Ranked variants of a minibinder against the Obg OCT domain

The target was the OCT domain of the GTPase Obg from Clostridium perfringens.

Target sequence: RFIPEDKKFTYTINPIEEDGLKVYVVEGSFVDRLLLAVNVNDPDSLRYFHKVLNNKGIFHELREMGIEDGDMVRLNDFEFEYLL

Starting binder sequence: SEAGLTPEERRARARRELAEDLGGPEEELVDPDVEVEPPSPEDEEAARRDARRRGWTDYRAFVFRTPDGTTFRWTFSVNRREDVLERLRRQ

The predicted pose of the binder on its target:
């Protein structure tokens, strides 16, 4: 018998349009937990932030959803431009 | 609850929980090959545009460069981060 998935952190990605820009809004318990894990004044913490997003599969899912060069990704108080 | 923890203790707890969620050792969640750089003047201009669009008045920007040549321009709000952390403490 498997342990219920409610012990895992989850996210959703919802595309929106703002001022002619496509913005992929990422929300959920995973994002909340990641924001607690990061000290933005510490460059190693920012490398951690990037690595965790990658390992969780968020960049893969964004590509599957059709993210293009110049689109934005939003995680609450962070936003990044996707550049190829 | 996060109520009795220092910021450092909260960060450490969150990192352990994320490592468990991802199924790997915590030390593998740091990528030494990704470089974090201060923004160029062009990056600063883009960050100001993004901050204005979001209504952020106290923001910072960083550039992440991966070994494969991919670049990410990140913008974040210092003030909004405090609001997020306060909300999460109440959970």
């Amino acid at each position: 018998r498997f342990i219920p998935e409610d012990k895992k952190f989850t996210y959703t990605i919802n595309p929106i349009e703002e001022d002619g820009l496509k913005v992929y809004v990422v929300e959920g318990s995973f994002v909340d937990r990641l924001l607690l894990a990061v000290n933005v004044n510490d460059p190693d913490s920012l490398r951690y932030f990037h690595k965790v997003l990658n390992n969780k599969g968020i960049f893969h899912e964004l590509r599957e959803m059709g993210i293009e060069d110049g689109d934005m990704v939003r995680l609450n108080d962070f936003e990044f431009e996707y550049l190829l | 609850s996060e109520a009795g923890l220092t910021p450092e203790e909260r960060r450490a707890r969150a990192r352990r929980e994320l490592a468990e969620d991802l199924g790997g050792p915590e030390e593998e969640l740091v990528d030494p090959d990704v470089e974090v750089e201060p923004p160029s003047p062009e990056d600063e201009e883009a960050a100001r545009r993004d901050a204005r669009r979001r209504g952020w008045t106290d923001y910072r920007a960083f550039v992440f460069r991966t070994p494969d040549g991919t670049t990410f321009r990140w913008t974040f709000s210092v003030n909004r981060r405090e609001d997020v952390l306060e909300r999460l403490r109440r959970q």

Every structure and outcome here was computed rather than measured, so the effects on binding are best taken as educated guesses.

The first variant carried the binder swaps G24->R, F64->M and F72->M, and predicted affinity rose sharply. Loop residue G24 had made no lasting contact, whereas arginine hydrogen-bonded to the target's N55. On the strands, M64 still lay against target L46 and H50, while M72 kept target H50, F59 and F80 but let go of Y82. Flexible methionines may have fitted better around H50, though no swap could be credited individually. This became the running best.

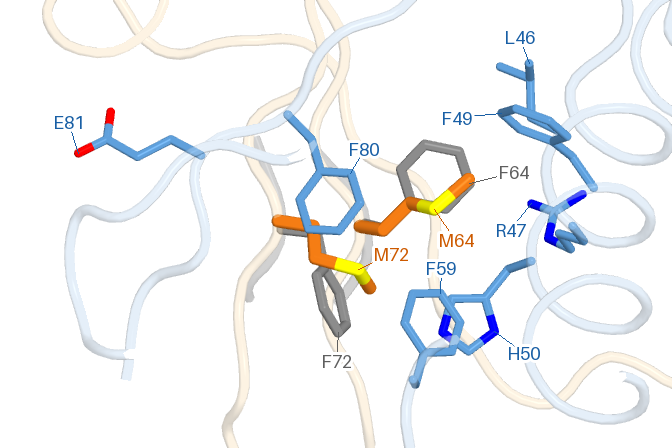
Binder swaps F72->M and F64->M, with old side chains in gray, new ones in orange and target residues, including L46, H50, F59 and F80, in blue. Dashes in these pictures mark polar contacts in a single prediction; the description keeps to bonds found in a majority of the models.

Adding D21->E, D31->E and F76->Y was predicted to be neutral. E21 preserved the salt bridge to target K56, E31 the backbone hydrogen bond to target K51, and Y76 the packing against target V40 and F78. These conservative swaps largely did the same jobs as before, and none was kept.

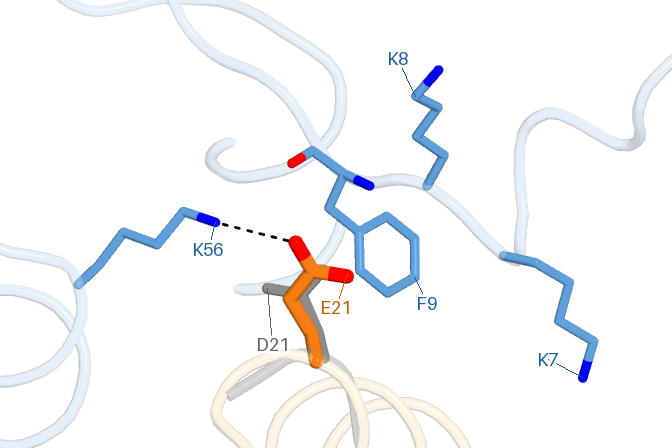
Binder swap D21->E near target K7, K8, F9 and K56.

With L18->Q and M72->Y, predicted affinity fell slightly. In the first helix, L18 had nestled among target F9, F30, R33, L34 and Y48, which glutamine only grazed. Y72 regained the contact with target Y82. A polar amide was probably a poor match for that largely hydrophobic patch, although the tyrosine may also have contributed.

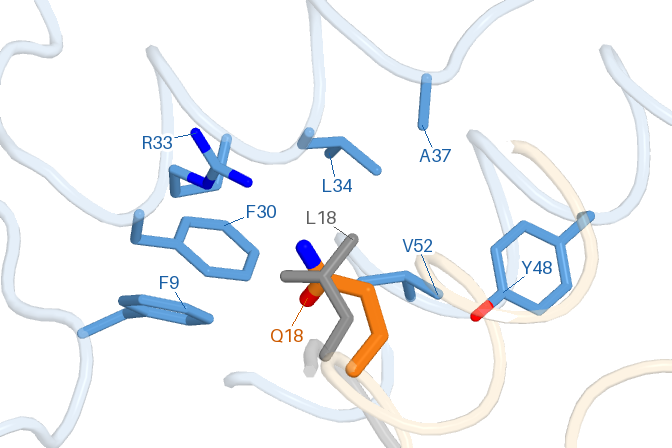
Binder swap L18->Q amid target F9, F30, R33, L34 and Y48.

The combination of D33->A, M72->F and R81->Y was expected to hurt. Alanine gave up the loop's hydrogen bonds to target H50 and N54, while F72 reached target Y82. In the fourth helix, Y81 traded a salt bridge with target D77 for hydrogen bonds to the backbone of target L35 and V38. The cost could not be assigned to any one swap.

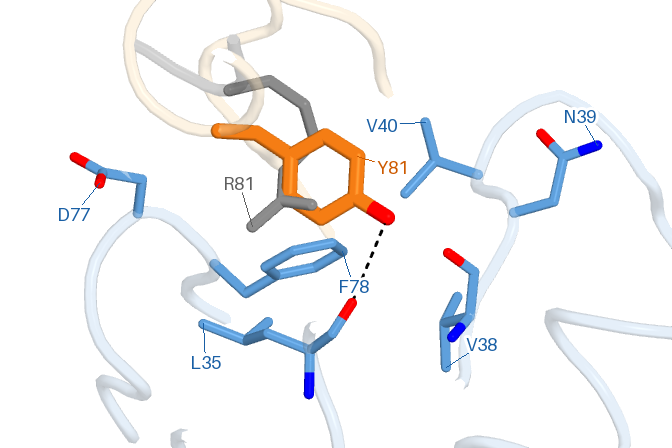
Binder swap R81->Y beside target L35, V38, V40, D77 and F78.

V84->L left predicted affinity about where it was. This fourth-helix position stayed against target N76 and exchanged D77 for L35, apparently an even trade. The running best kept valine.

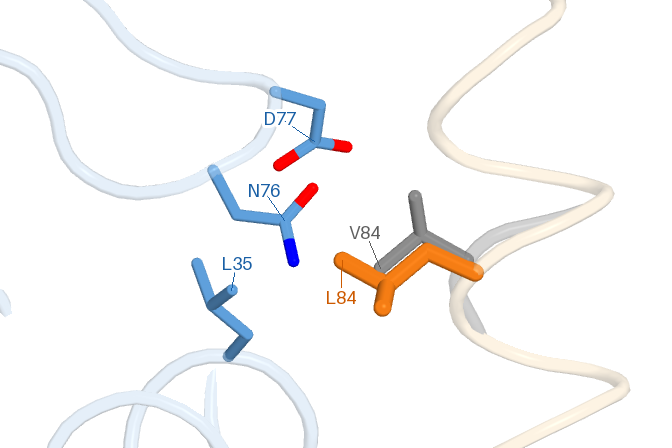
Binder swap V84->L with target L35, N76 and D77.

W56->N was predicted to be deleterious. The loop tryptophan had rested against target D77, while asparagine found no stable partner. The salt bridge from binder R54 to target E79 also disappeared, suggesting that the large ring both covered target surface and steadied its neighbors.

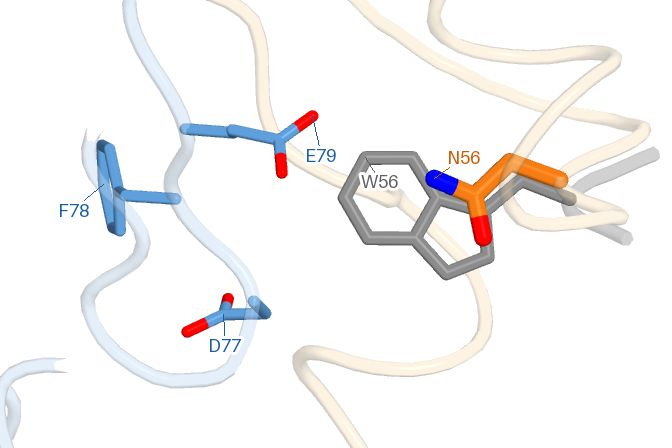
Binder swap W56->N near target D77, F78 and E79.

D21->Y was expected to make little difference. In the first helix, tyrosine retained the hydrogen bond to the backbone of target F9, replaced the salt bridge to K56 with a hydrogen bond, and reached F30. Extra packing may have offset the lost charge pairing. The swap was not carried forward.

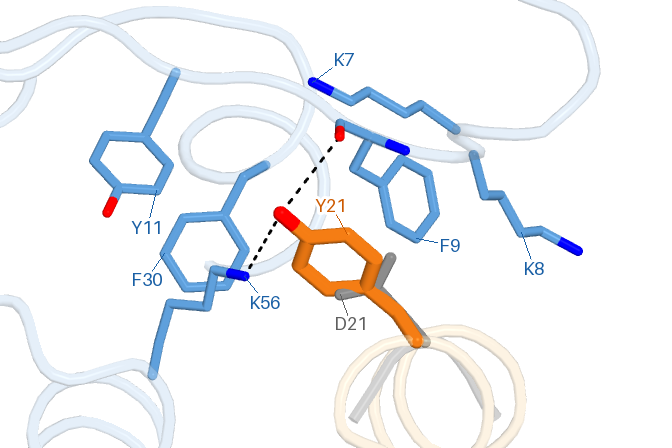
Binder swap D21->Y alongside target F9, F30 and K56.

The variant with D50->V was slightly superior by the score. In the third helix, aspartate had sat close to another negative charge, target E81. Valine removed that likely repulsion and leaned on target E79, so an uncharged side chain seemed better suited to this acidic stretch. It joined the running best.

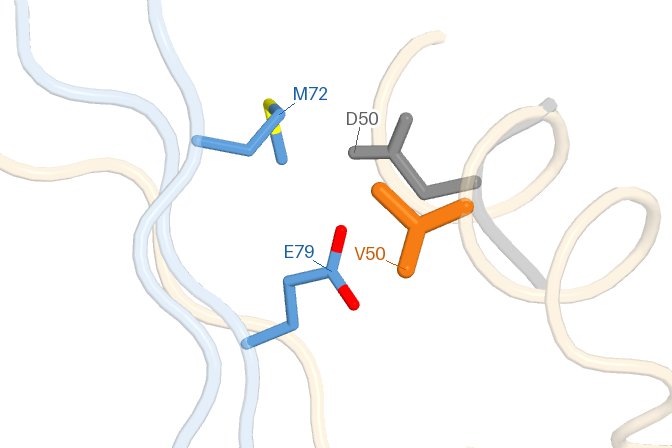
Binder swap D50->V next to the target's M72 and E79.

Together, F76->Y and R89->A were expected to enhance affinity. On the third strand, tyrosine met target V40 and F78 just as phenylalanine had, and position 89 in the fourth helix only brushed target L36 either way. The contacts did not explain the gain, and F76->Y had earlier been part of a neutral variant. Both swaps entered the running best.

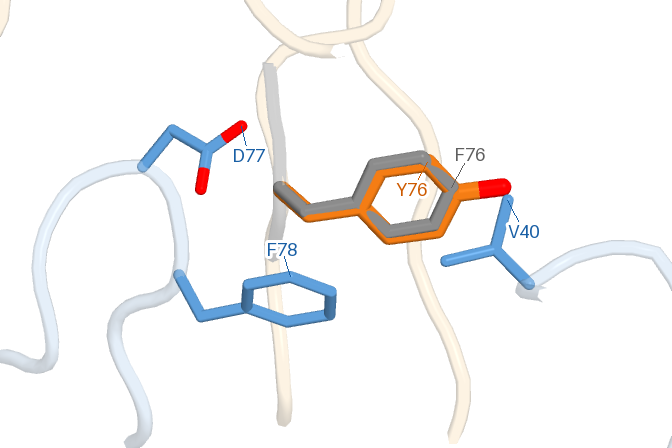
Binder swap F76->Y with target V40, D77 and F78.

R24->L, L29->E and D31->E lowered predicted affinity. L24 still touched target N55 but could not hydrogen-bond through its side chain. In the second helix, position 29 left target Y48 and V52 for K51, while E31 lost its backbone hydrogen bond to that lysine. Binder R15 also lost its hydrogen bonds to target A37 and S45, so the disturbance extended beyond the swapped residues.

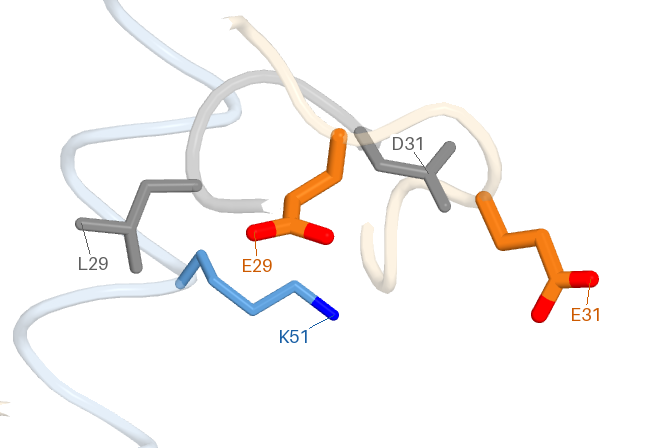
Binder swaps L29->E and D31->E near target K51, with the old binder overlaid on the new pose.

When L18->F was paired with R24->L, predicted affinity fell steeply. Phenylalanine kept leucine's target partners, F9, F30, R33 and L34, and added V52, while L24 again gave up the hydrogen bond to target N55. Binder A14 came away from target L36, and binder R15 lost its hydrogen bonds. The bulkier ring may have displaced the first helix, but it was never tested alone.

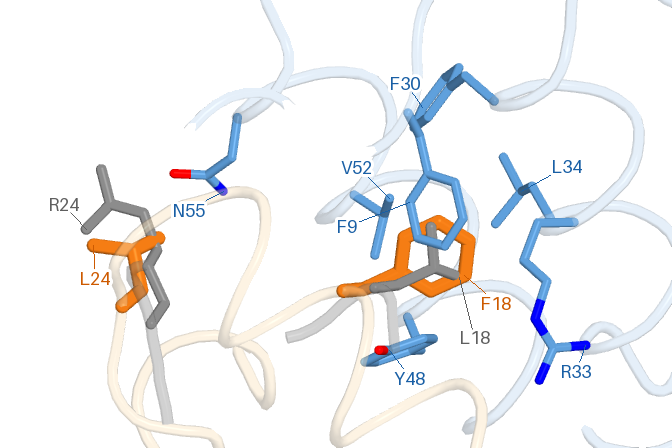
Binder swaps L18->F and R24->L among target F9, F30, L34, V52 and N55.

D33->G was predicted to be neutral. Glycine gave up the hydrogen bonds to target H50 and N54, but nearby binder D31 formed one to H50, perhaps compensating. The aspartate's contacts therefore looked dispensable, though it stayed in the running best.

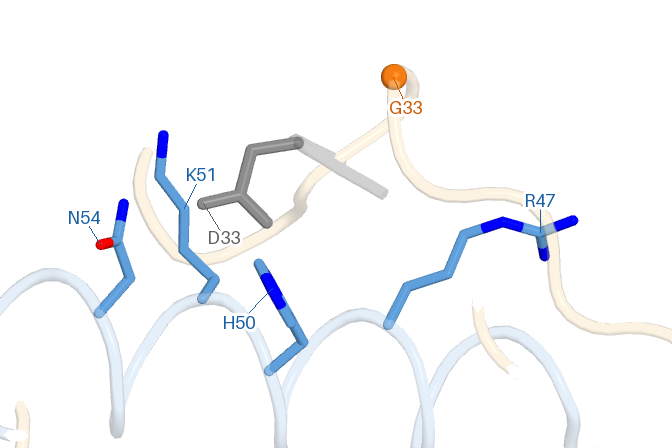
Binder swap D33->G beside target R47, H50, K51 and N54.

A variant combining P32->Q and Y76->H was inferior by the score. Glutamine kept proline's contact with target R47 and added hydrogen bonds to it and to D44, while H76 remained against target V40 and F78. Losing proline may have loosened the loop, or the smaller, more polar histidine may have suited its hydrophobic neighbors less well.

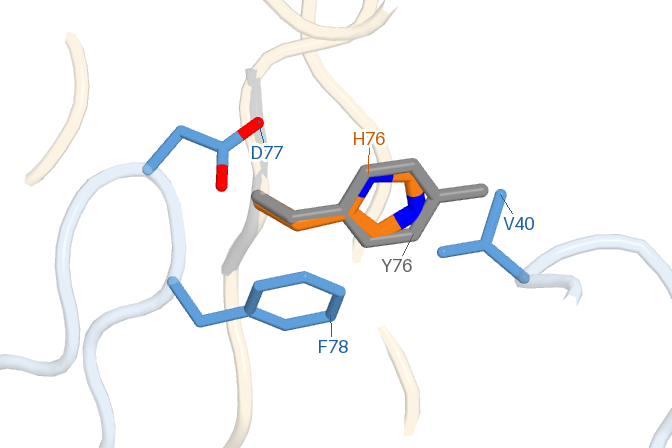
Binder swap Y76->H near target V40, D77 and F78.

On its own, L29->E was expected to reduce affinity. Leucine's packing against target Y48 and V52 gave way to a backbone hydrogen bond with K51, and binder R24 lost hold of target N55. This agreed with the earlier variant containing E29 and suggested that the site preferred a hydrophobic side chain to an acidic one.

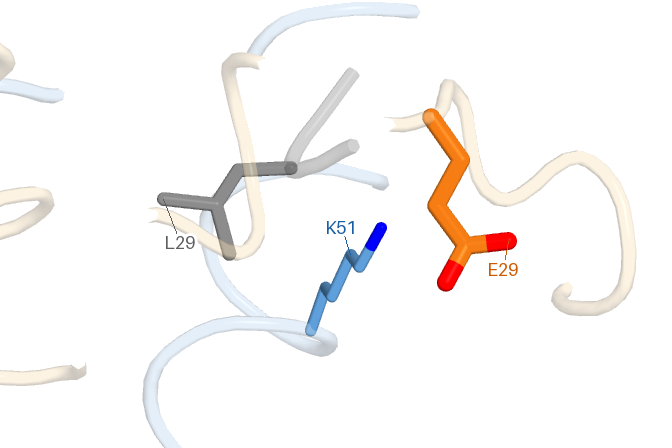
Binder swap L29->E and target K51, with the old binder superimposed on the new pose.

L22->Y with R53->I was predicted to be deleterious. In the first helix, leucine had pressed against target V52, N55 and K56, whereas tyrosine merely skimmed Y48 and V52. In the third helix, isoleucine lay against target E18 and D19 without arginine's salt bridges to E18 and E79. Either poorer packing or lost charge pairing could have been responsible.

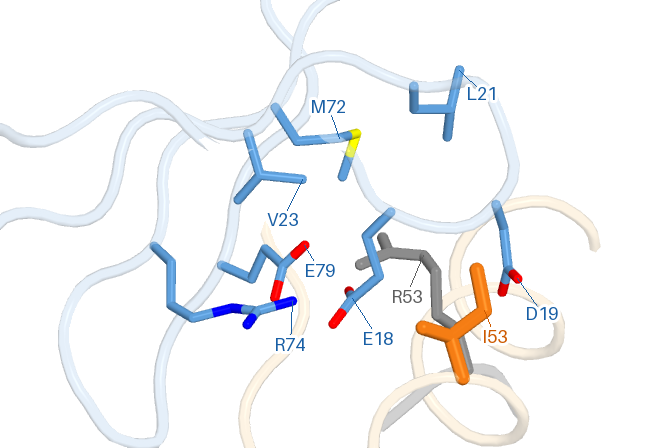
Binder swap R53->I facing target E18, D19, L21, R74 and E79.

The best design overall carried G24->R, D50->V, F64->M, F72->M, F76->Y and R89->A. Its predicted affinity was far above that of the start, and its interface was modelled with confidence.

Final binder sequence: SEAGLTPEERRARARRELAEDLGRPEEELVDPDVEVEPPSPEDEEAARRVARRRGWTDYRAFVMRTPDGTTMRWTYSVNRREDVLERLARQ

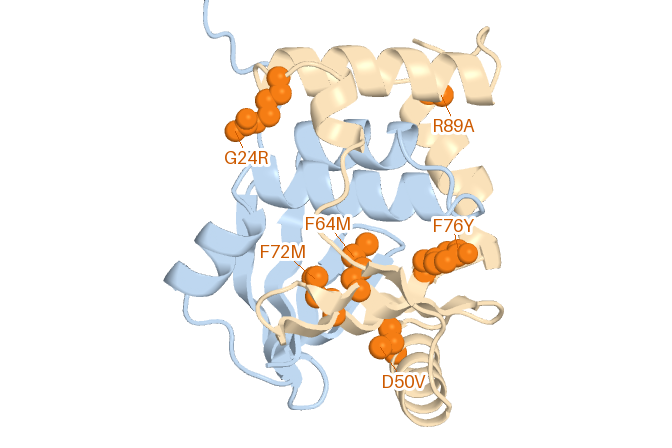
The whole final complex, with the target in pale blue, the binder in pale orange and side chains that differ from the start as orange spheres.

The predictions favored a binder whose third strand paired, backbone to backbone, with target D77, E79, E81 and L83. From that strand, W74, which was never varied, lay among target F49, L53, L75, F78 and F80. Tyrosine or phenylalanine served at binder position 76, and methionines at 64 and 72 were favored as a set with an arginine at 24 that hydrogen-bonded to target N55.

Against the target's helices, the predictions favored leucines at binder positions 18, 22 and 29, with the hydrogen bonds of binder R15 intact. Near the target's acidic residues, they favored an uncharged side chain at binder position 50, tryptophan at 56 and arginines at 53 and 81. Binder positions 21, 33 and 84 tolerated the single swaps tried.

The clearest things to avoid, because single swaps isolated them, were glutamate at binder position 29, asparagine in place of the ring at 56 and, more mildly, aspartate at 50. Less certainly, since these came in combinations, the predictions disfavored a polar or aromatic residue at 18, tyrosine at 22, glutamine at 32, histidine at 76, and the loss of arginine at 24, 53 or 81.